A tryptophan in a long loop, followed closely by prolines and an arginine, was the landmark of this site on a cyanobacterial (Cyanophyceae) nuclease. The binder was a 64-residue miniprotein that met the site with two helices.

Target, possibly a single domain of the enzyme: MLLTACQSMVPSQGLTVAVKGIMSGREFEVEGTTAAPDVTERIRLEGIDVPDVRQQPWGEAAKAQLEQQLRNQTVLLETDAEPRDAIGRRLAYVWQNGVLLNEMMVAKGYAIVTPHLPNSKYDQRLLHAQEYARVLGLGVWNPAQPLRVSPAEFRSQRRQERVGRGE

Starting binder: MLEEIKKAYLFNKEFLKKAEKKLEEFKKFADSSDSAAKKKIKYQEDEIAFLRDNIEYLEKKYFQ

The two are predicted to dock like this:
């Protein structure tokens, strides 16, 4: 069946929230997901992973980039089929002024794409943004400051080091 | 866009050569049983592998 309506760059439905704090390049805290005042909630950018803040230089760079975009701002949260991760964080595509921030973070080289079925709505856009960053050597793809290991592998290596030291 | 891609490709090759030379020189004098030396070798090997993967990706997609 031919779809007669164009999909908007900005979704027609979503939850507008106020940004309260930035935890990393992929996780931030918001207010306004419920009617109750002063209730905050953690948001994880869906479809991407970013270097750990201890994975220098890109972890702090990714956090700073997200903070620059989101400090004192409101954003539109769009959810996919699975709205929360295993620990209860809201998984969202995050929109600001017509820009998909998940895609922007990847295109600038601050994030890598991590597909997460069944949530796949923007996978093609995210993969295209990653190709753009990779072929142009932006951010984590910069050969002068290469990422070396994926964010997931970095976290795994740190976990093993802490266990080996009894920490 | 192709000129920018070519520039990034050449940068990857340049930094790969530097990384390979750095590891080769370190190995000439390093005690391979020393844990600090093992960590430095792995750090350099991870860098080399990352750069090689990027070069192979670019060659397959744009240059071969």
């Amino acid at each position: 069946m031919l779809l007669t309506a164009c999909q908007s760059m900005v979704p027609s439905q979503g939850l507008t929230v106020a940004v309260k704090g930035i935890m990393s390049g992929r996780e931030f805290e918001v207010e306004g997901t419920t009617a109750a005042p002063d209730v905050t909630e953690r948001i994880r950018l869906e479809g991407i992973d970013v270097p750990d803040v201890r994975q220098q230089p890109w972890g702090e760079a990714a956090k700073a980039q997200l903070e620059q975009q989101l400090r004192n701002q409101t954003v539109l949260l769009e959810t996919d089929a699975e709205p929360r991760d295993a620990i209860g964080r809201r998984l969202a595509y995050v929109w600001q002024n017509g820009v998909l921030l998940n895609e922007m973070m990847v295109a600038k080289g601050y994030a890598i794409v991590t597909p997460h079925l069944p949530n796949s709505k923007y996978d093609q856009r995210l993969l295209h943004a990653q190709e753009y960053a990779r072929v142009l050597g932006l951010g984590v793809w910069n050969p002068a400051q290469p990422l070396r290991v994926s964010p997931a592998e970095f976290r795994s290596q740190r976990r093993q080091e802490r266990v080996g030291r009894g920490e | 866009m192709l000129e920018e891609i070519k520039k990034a490709y050449l940068f990857n090759k340049e930094f790969l050569k530097k990384a390979e030379k750095k590891l080769e020189e370190f190995k000439k004098f390093a005690d391979s049983s020393d844990s600090a030396a093992k960590k430095k070798i792995k750090y350099q090997e991870d860098e080399i592998a990352f750069l090689r993967d990027n070069i192979e990706y670019l060659e397959k997609k744009y240059f071969q």

All structures and binding outcomes here were predicted by a computer model, and none was measured.

The site combined a helical stretch of the target (E131, R134, V135, L136) with the loop running through W141, P143, P146 and R148. Each round tested one or two replacements in the working design, meaning the best binder so far.

## Round 1: F50H

When it came to F50H, predicted binding got far worse. The binder's F50, on helix 2, had rested against the target's W141, P146, L147 and R148, and with histidine the model found no convincing placement for the binder. A smaller, more polar ring was probably a poor match for this greasy patch. F50 stayed.

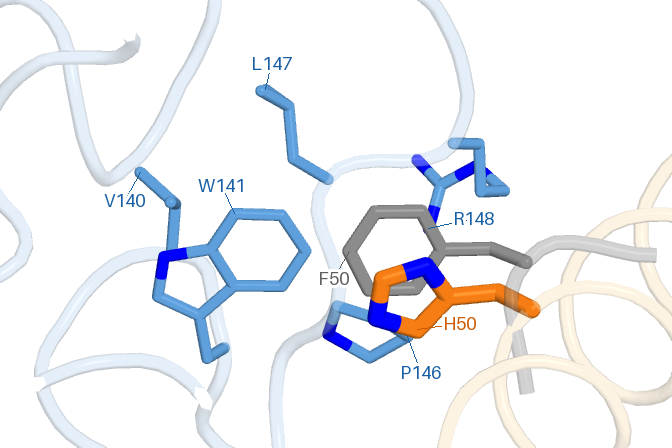
F50H beside the target's W141, P146, L147 and R148, with the old side chain gray, the new one orange and target residues blue. In every panel, a dashed line is a polar contact in that particular model; some don't hold up in repeat predictions, and the text doesn't count them.

## Round 2: E47Q+L51F

E47Q+L51F was rated strongly affinity-reducing by the model. On helix 2, E47 had touched the target's P146 and formed a salt bridge with R148, whereas neutral Q47 kept only P146. F51 added P146 to the P143 contact that leucine had made. The lost charge or the extra bulk could have been responsible, and both replacements were dropped.

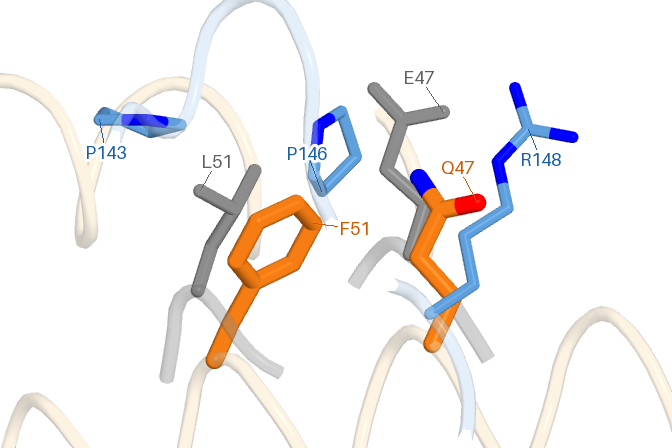
E47Q+L51F with the target's P143, P146 and R148.

## Round 3: D46F

D46F was a large predicted regression from the working design. The binder's D46 had lain against the target's R148 and V149, and the phenylalanine variant could not be docked reliably. Trading a small acid for a bulky, uncharged ring likely spoiled the match with the arginine, so D46 was retained.

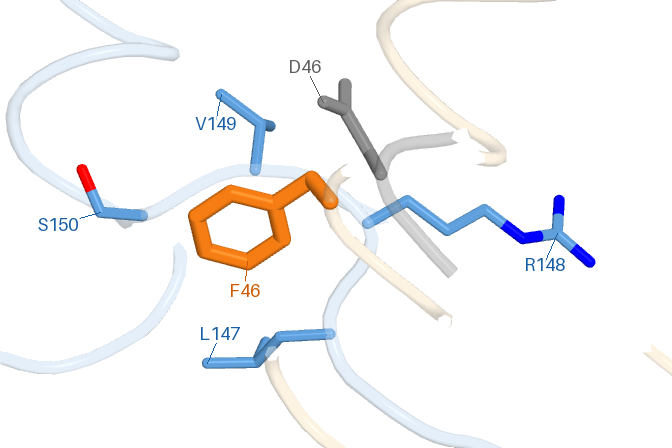
D46F near the target's L147, R148 and V149.

## Round 4: L58A

Once L58A was introduced, modelled binding weakened sharply. L58, late in helix 2, had covered the target's V135, and the alanine variant had no dependable binding position. A methyl group was presumably too short to cover the valine, though it may also have left the binder's own helices less well packed. Leucine stayed.

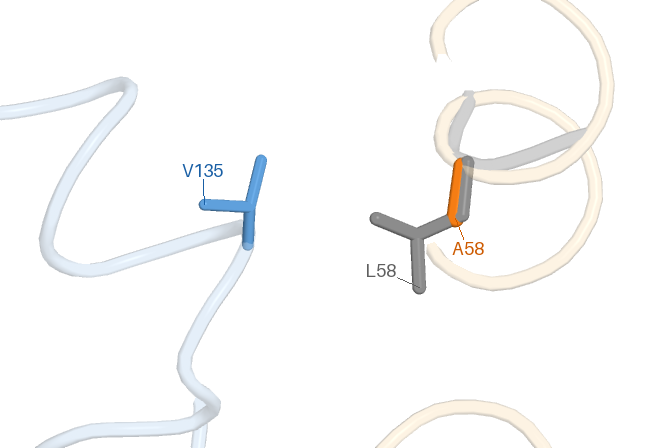
L58A near the target's V135, with the variant laid onto the earlier design's pose.

## Round 5: F50G

With F50G, predicted binding got much worse. Glycine removed the ring that had contacted the target's W141, P146, L147 and R148, and no trustworthy complex emerged. Glycine also tends to destabilize helices, which may have compounded the loss of packing. It was discarded.

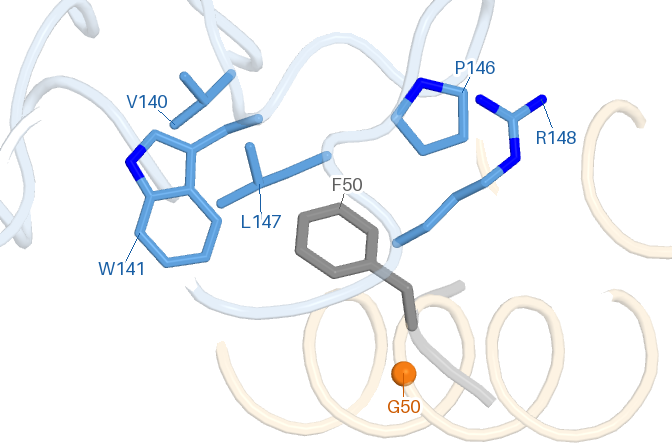
F50G, laid onto the earlier pose, beside the target's W141, P146, L147 and R148.

## Round 6: Y57H

The prediction for Y57H was affinity-enhancing. Y57, on helix 2, had simply leaned on the target's R134. H57 kept that contact, while also touching E131 and hydrogen-bonding to it. The compact, polar ring seemed better suited to sitting between an acid and a base.

The gain came even though the binder's D53 lost its salt bridge to R134 and N54 lost its hydrogen bond to the same arginine. Y57H entered the working design.

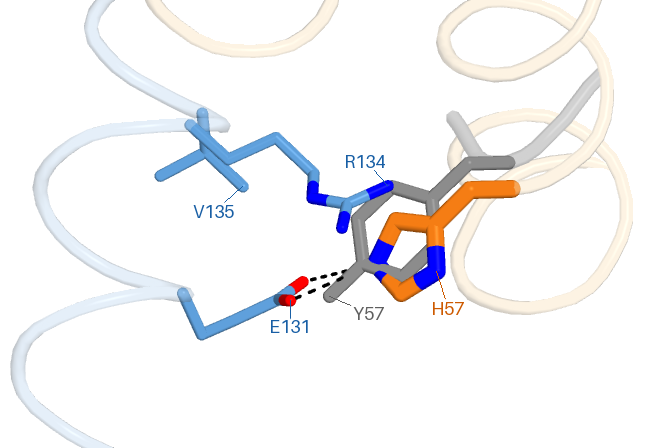
Y57H with the target's E131, R134 and V135.

## Round 7: A8N

A8N was a computed improvement on the working design. A8, on helix 1, had only grazed the target's V135. Asparagine reached further, touching L136 and hydrogen-bonding to the backbone of R134 and V135. Backbone carbonyls near the end of a helix often lack partners, so an amide plausibly suited this spot.

The binder's D53 and N54 also recovered their polar bonds to R134. A8N was carried forward alongside Y57H.

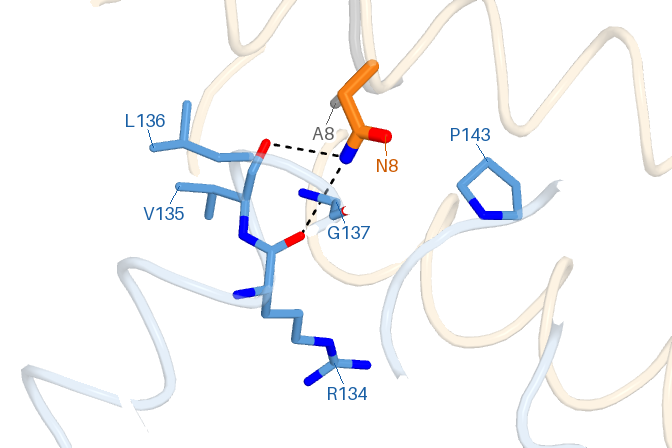
A8N with the target's R134, V135, L136 and G137.

## Round 8: F50E

When F50E went in, predicted binding weakened greatly. Where phenylalanine had nestled against the target loop, glutamate made no lasting contact. The binder shifted, with its D46 leaving the target's R148 and V149 and its E47 leaving P146. Even with an arginine nearby, a negative charge apparently could not substitute for the ring, and F50 remained.

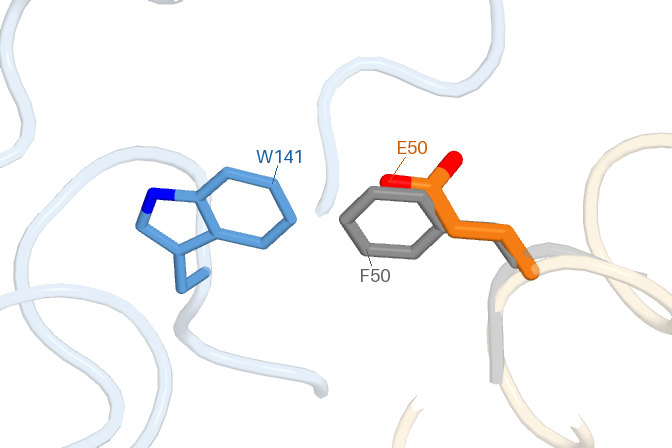
F50E near the target's W141, with the old binder laid onto the new pose.

## Round 9: F15E+D46E

As for F15E+D46E, modelled binding got better. On helix 1, E15 touched the target's P143 and A144 just as phenylalanine had. On helix 2, E46 kept the aspartate's contacts with R148 and V149 and added a salt bridge to R148 and a hydrogen bond to Q157. The binder's Y43, meanwhile, gave up its hydrogen bond to R148.

The longer reach of glutamate at 46 was a tempting explanation, but neither replacement was tested alone. Both joined the working design.

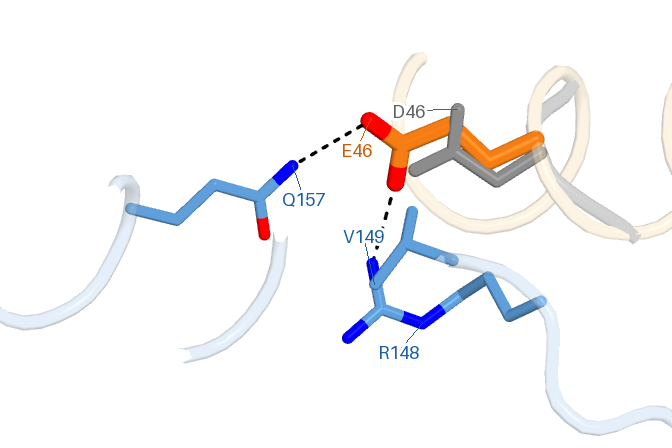
D46E with the target's R148, V149 and Q157.

## Round 10: F11Y

F11Y was classed as affinity-neutral in the prediction. Either ring at this helix 1 position lay against the target's P143 and A144, and the added hydroxyl found no hydrogen-bond partner on the target. The binder's L51 picked up P146 without evident benefit. F11 was kept.

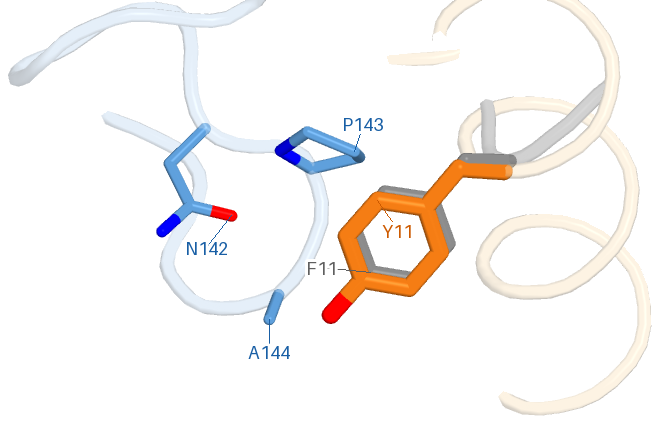
F11Y with the target's N142, P143 and A144.

## Round 11: K39R+K61R

K39R+K61R brought no real change in computed binding. Both positions were on helix 2. K39 had only brushed the target's E161, and R39 held no consistent contact. R61 preserved the lysine's salt bridge to the target's E131 but lost the close packing against it. These like-for-like charge swaps were not adopted.

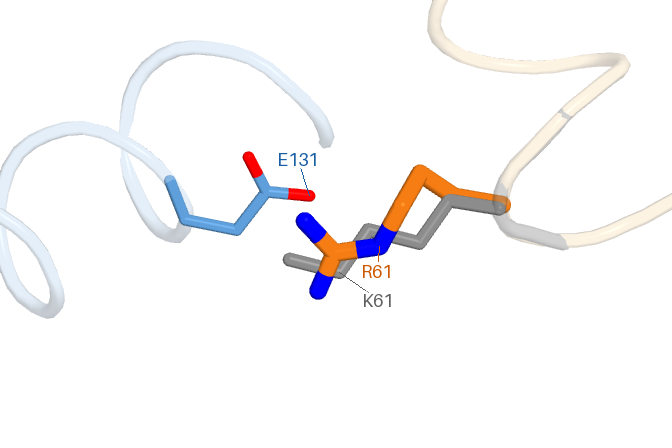
K61R with the target's E131.

## Round 12: L51I

With L51I introduced, predicted binding stayed about the same. Isoleucine kept the leucine's contact with the target's P143 and added P146, while the binder's N8 lost its hydrogen bond to the R134 backbone. Either aliphatic side chain appeared adequate against the prolines, and L51 stayed.

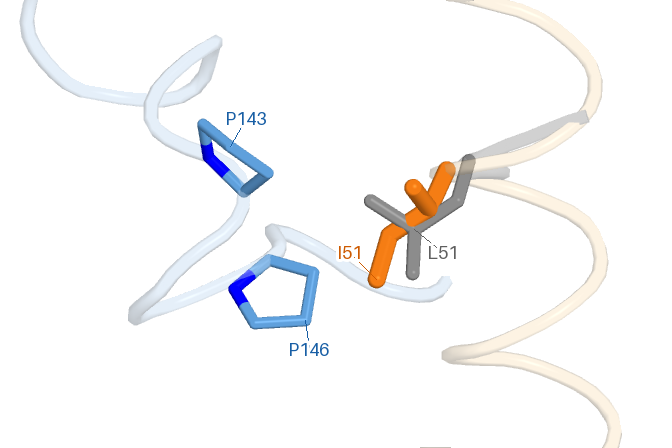
L51I with the target's P143 and P146.

## Round 13: E46H

When it came to E46H, predicted binding got worse. Histidine still touched the target's R148 and V149 but lacked the glutamate's salt bridge to R148 and hydrogen bond to Q157. The binder's E47 took up a salt bridge with R148, while F50 lost touch with L147 and R148. Together with D46F, this suggested that position 46 preferred an acid to a ring. E46 was retained.

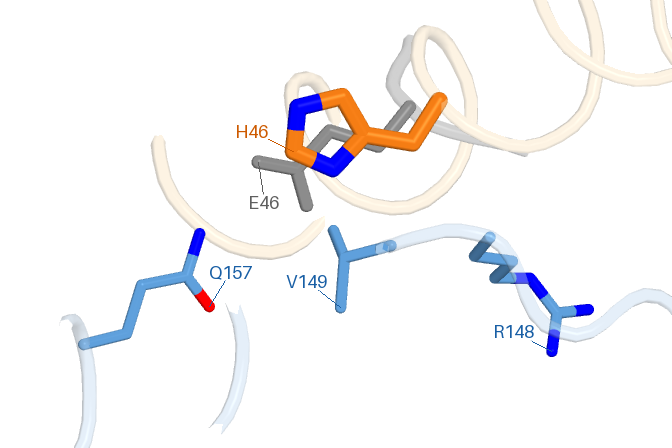
E46H with the target's R148, V149 and Q157.

## Round 14: E15V

The model's verdict on E15V was affinity-neutral. Valine held on to the target's P143 but no longer reached A144. Neither the charge nor the length of the binder's E15 therefore seemed important, which hinted, without proving it, that D46E had mattered more in round 9. E15 stayed.

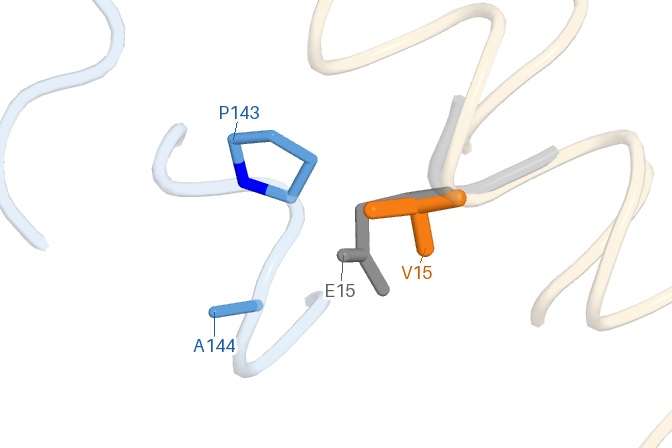
E15V with the target's P143 and A144.

## Round 15: N8F+Y43I

N8F+Y43I fell far behind the working design in predicted binding. N8 had hydrogen-bonded to the target backbone at R134 and V135, Y43 on helix 2 had rested on R148, and the double variant had no credible docked position. Phenylalanine could not make those hydrogen bonds and may have crowded the helix end, while isoleucine may have fitted the arginine poorly. The effects could not be separated, and neither replacement was kept.

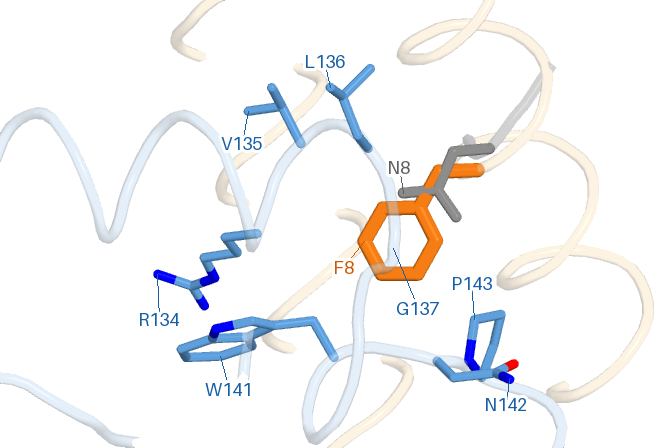
N8F, laid onto the earlier pose, near the target's R134, V135, L136 and G137.

## Round 16: K39T

After K39T was introduced, modelled binding remained about level. Threonine lost the lysine's glancing contact with the target's E161, and the binder's Y43 hydrogen-bonded to that glutamate instead. Position 39 looked peripheral to the interface, and K39 was left in place.

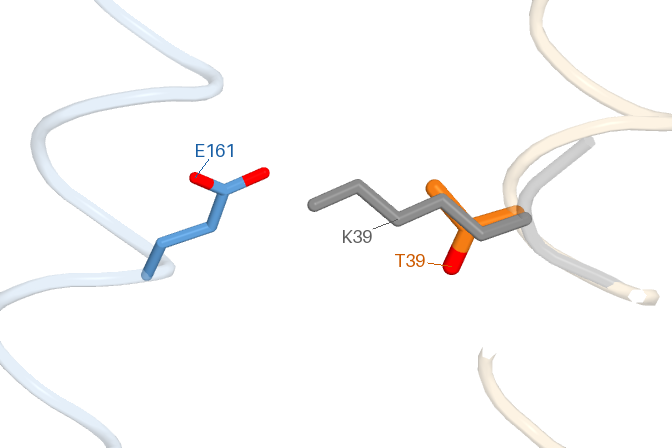
K39T near the target's E161.

## Round 17: K61I

With K61I, predicted binding stayed roughly where it was. The lysine's salt bridge to the target's E131 disappeared, and isoleucine hardly reached that residue. Exposed salt bridges often contribute little because water competes for both charges, which may have applied here. K61 was kept.

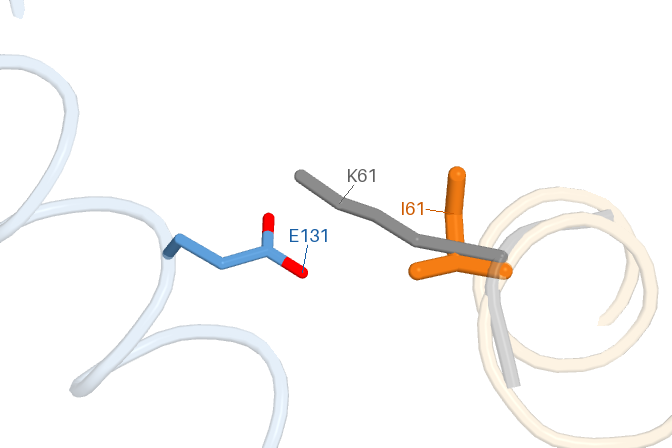
K61I near the target's E131.

## Round 18: F11Y+F50Y

F11Y+F50Y came out as affinity-neutral in the model. Y11 touched the target's P143 but not A144. Y50 kept the contacts with P146, L147 and R148, lost W141, and hydrogen-bonded to the backbone of V140. Since F11Y alone had been neutral, tyrosine seemed acceptable at 50, probably because it preserved the six-membered ring that histidine, glycine and glutamate lacked. The pair was not adopted.

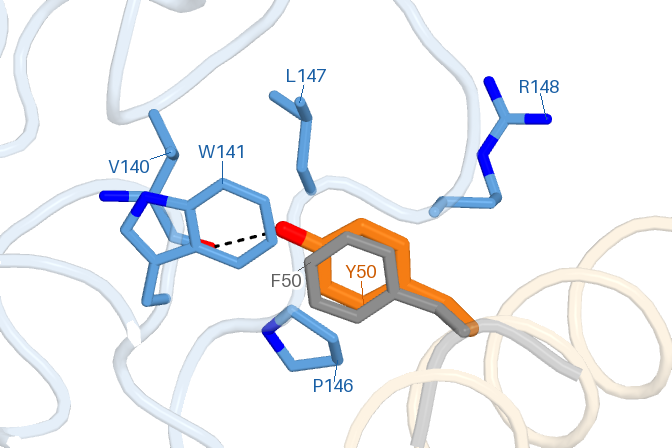
F50Y with the target's V140, W141, P146, L147 and R148.

## The final design and what the target wanted

The best design was A8N+F15E+D46E+Y57H, with a confidently modelled interface and far better predicted binding than the starting binder.

Final binder: MLEEIKKNYLFNKEELKKAEKKLEEFKKFADSSDSAAKKKIKYQEEEIAFLRDNIEHLEKKYFQ

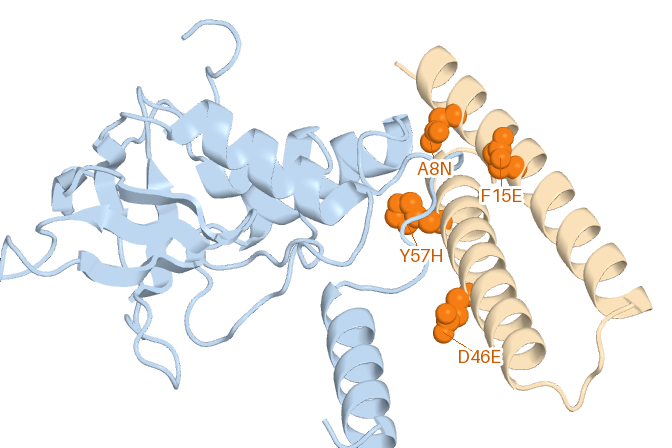
The final complex, with the target pale blue, the binder pale orange and the side chains that differ from the start as orange spheres.

The predictions favored hydrophobic anchors at binder positions 50 and 58: phenylalanine or tyrosine against the target loop around P146, and leucine over V135. Around these they favored polar side chains with specific partners. Asparagine at 8 met the target backbone at R134 and V135, histidine at 57 lay between E131 and R134, and an acid at 46, probably best as glutamate, faced R148.

Binder positions 15, 39 and 61 tolerated quite different side chains, while 11 and 51 accepted conservative swaps. The choices to avoid, according to the predictions, were histidine, glycine or glutamate at 50, alanine at 58, phenylalanine or histidine at 46, and the combinations E47Q+L51F and N8F+Y43I.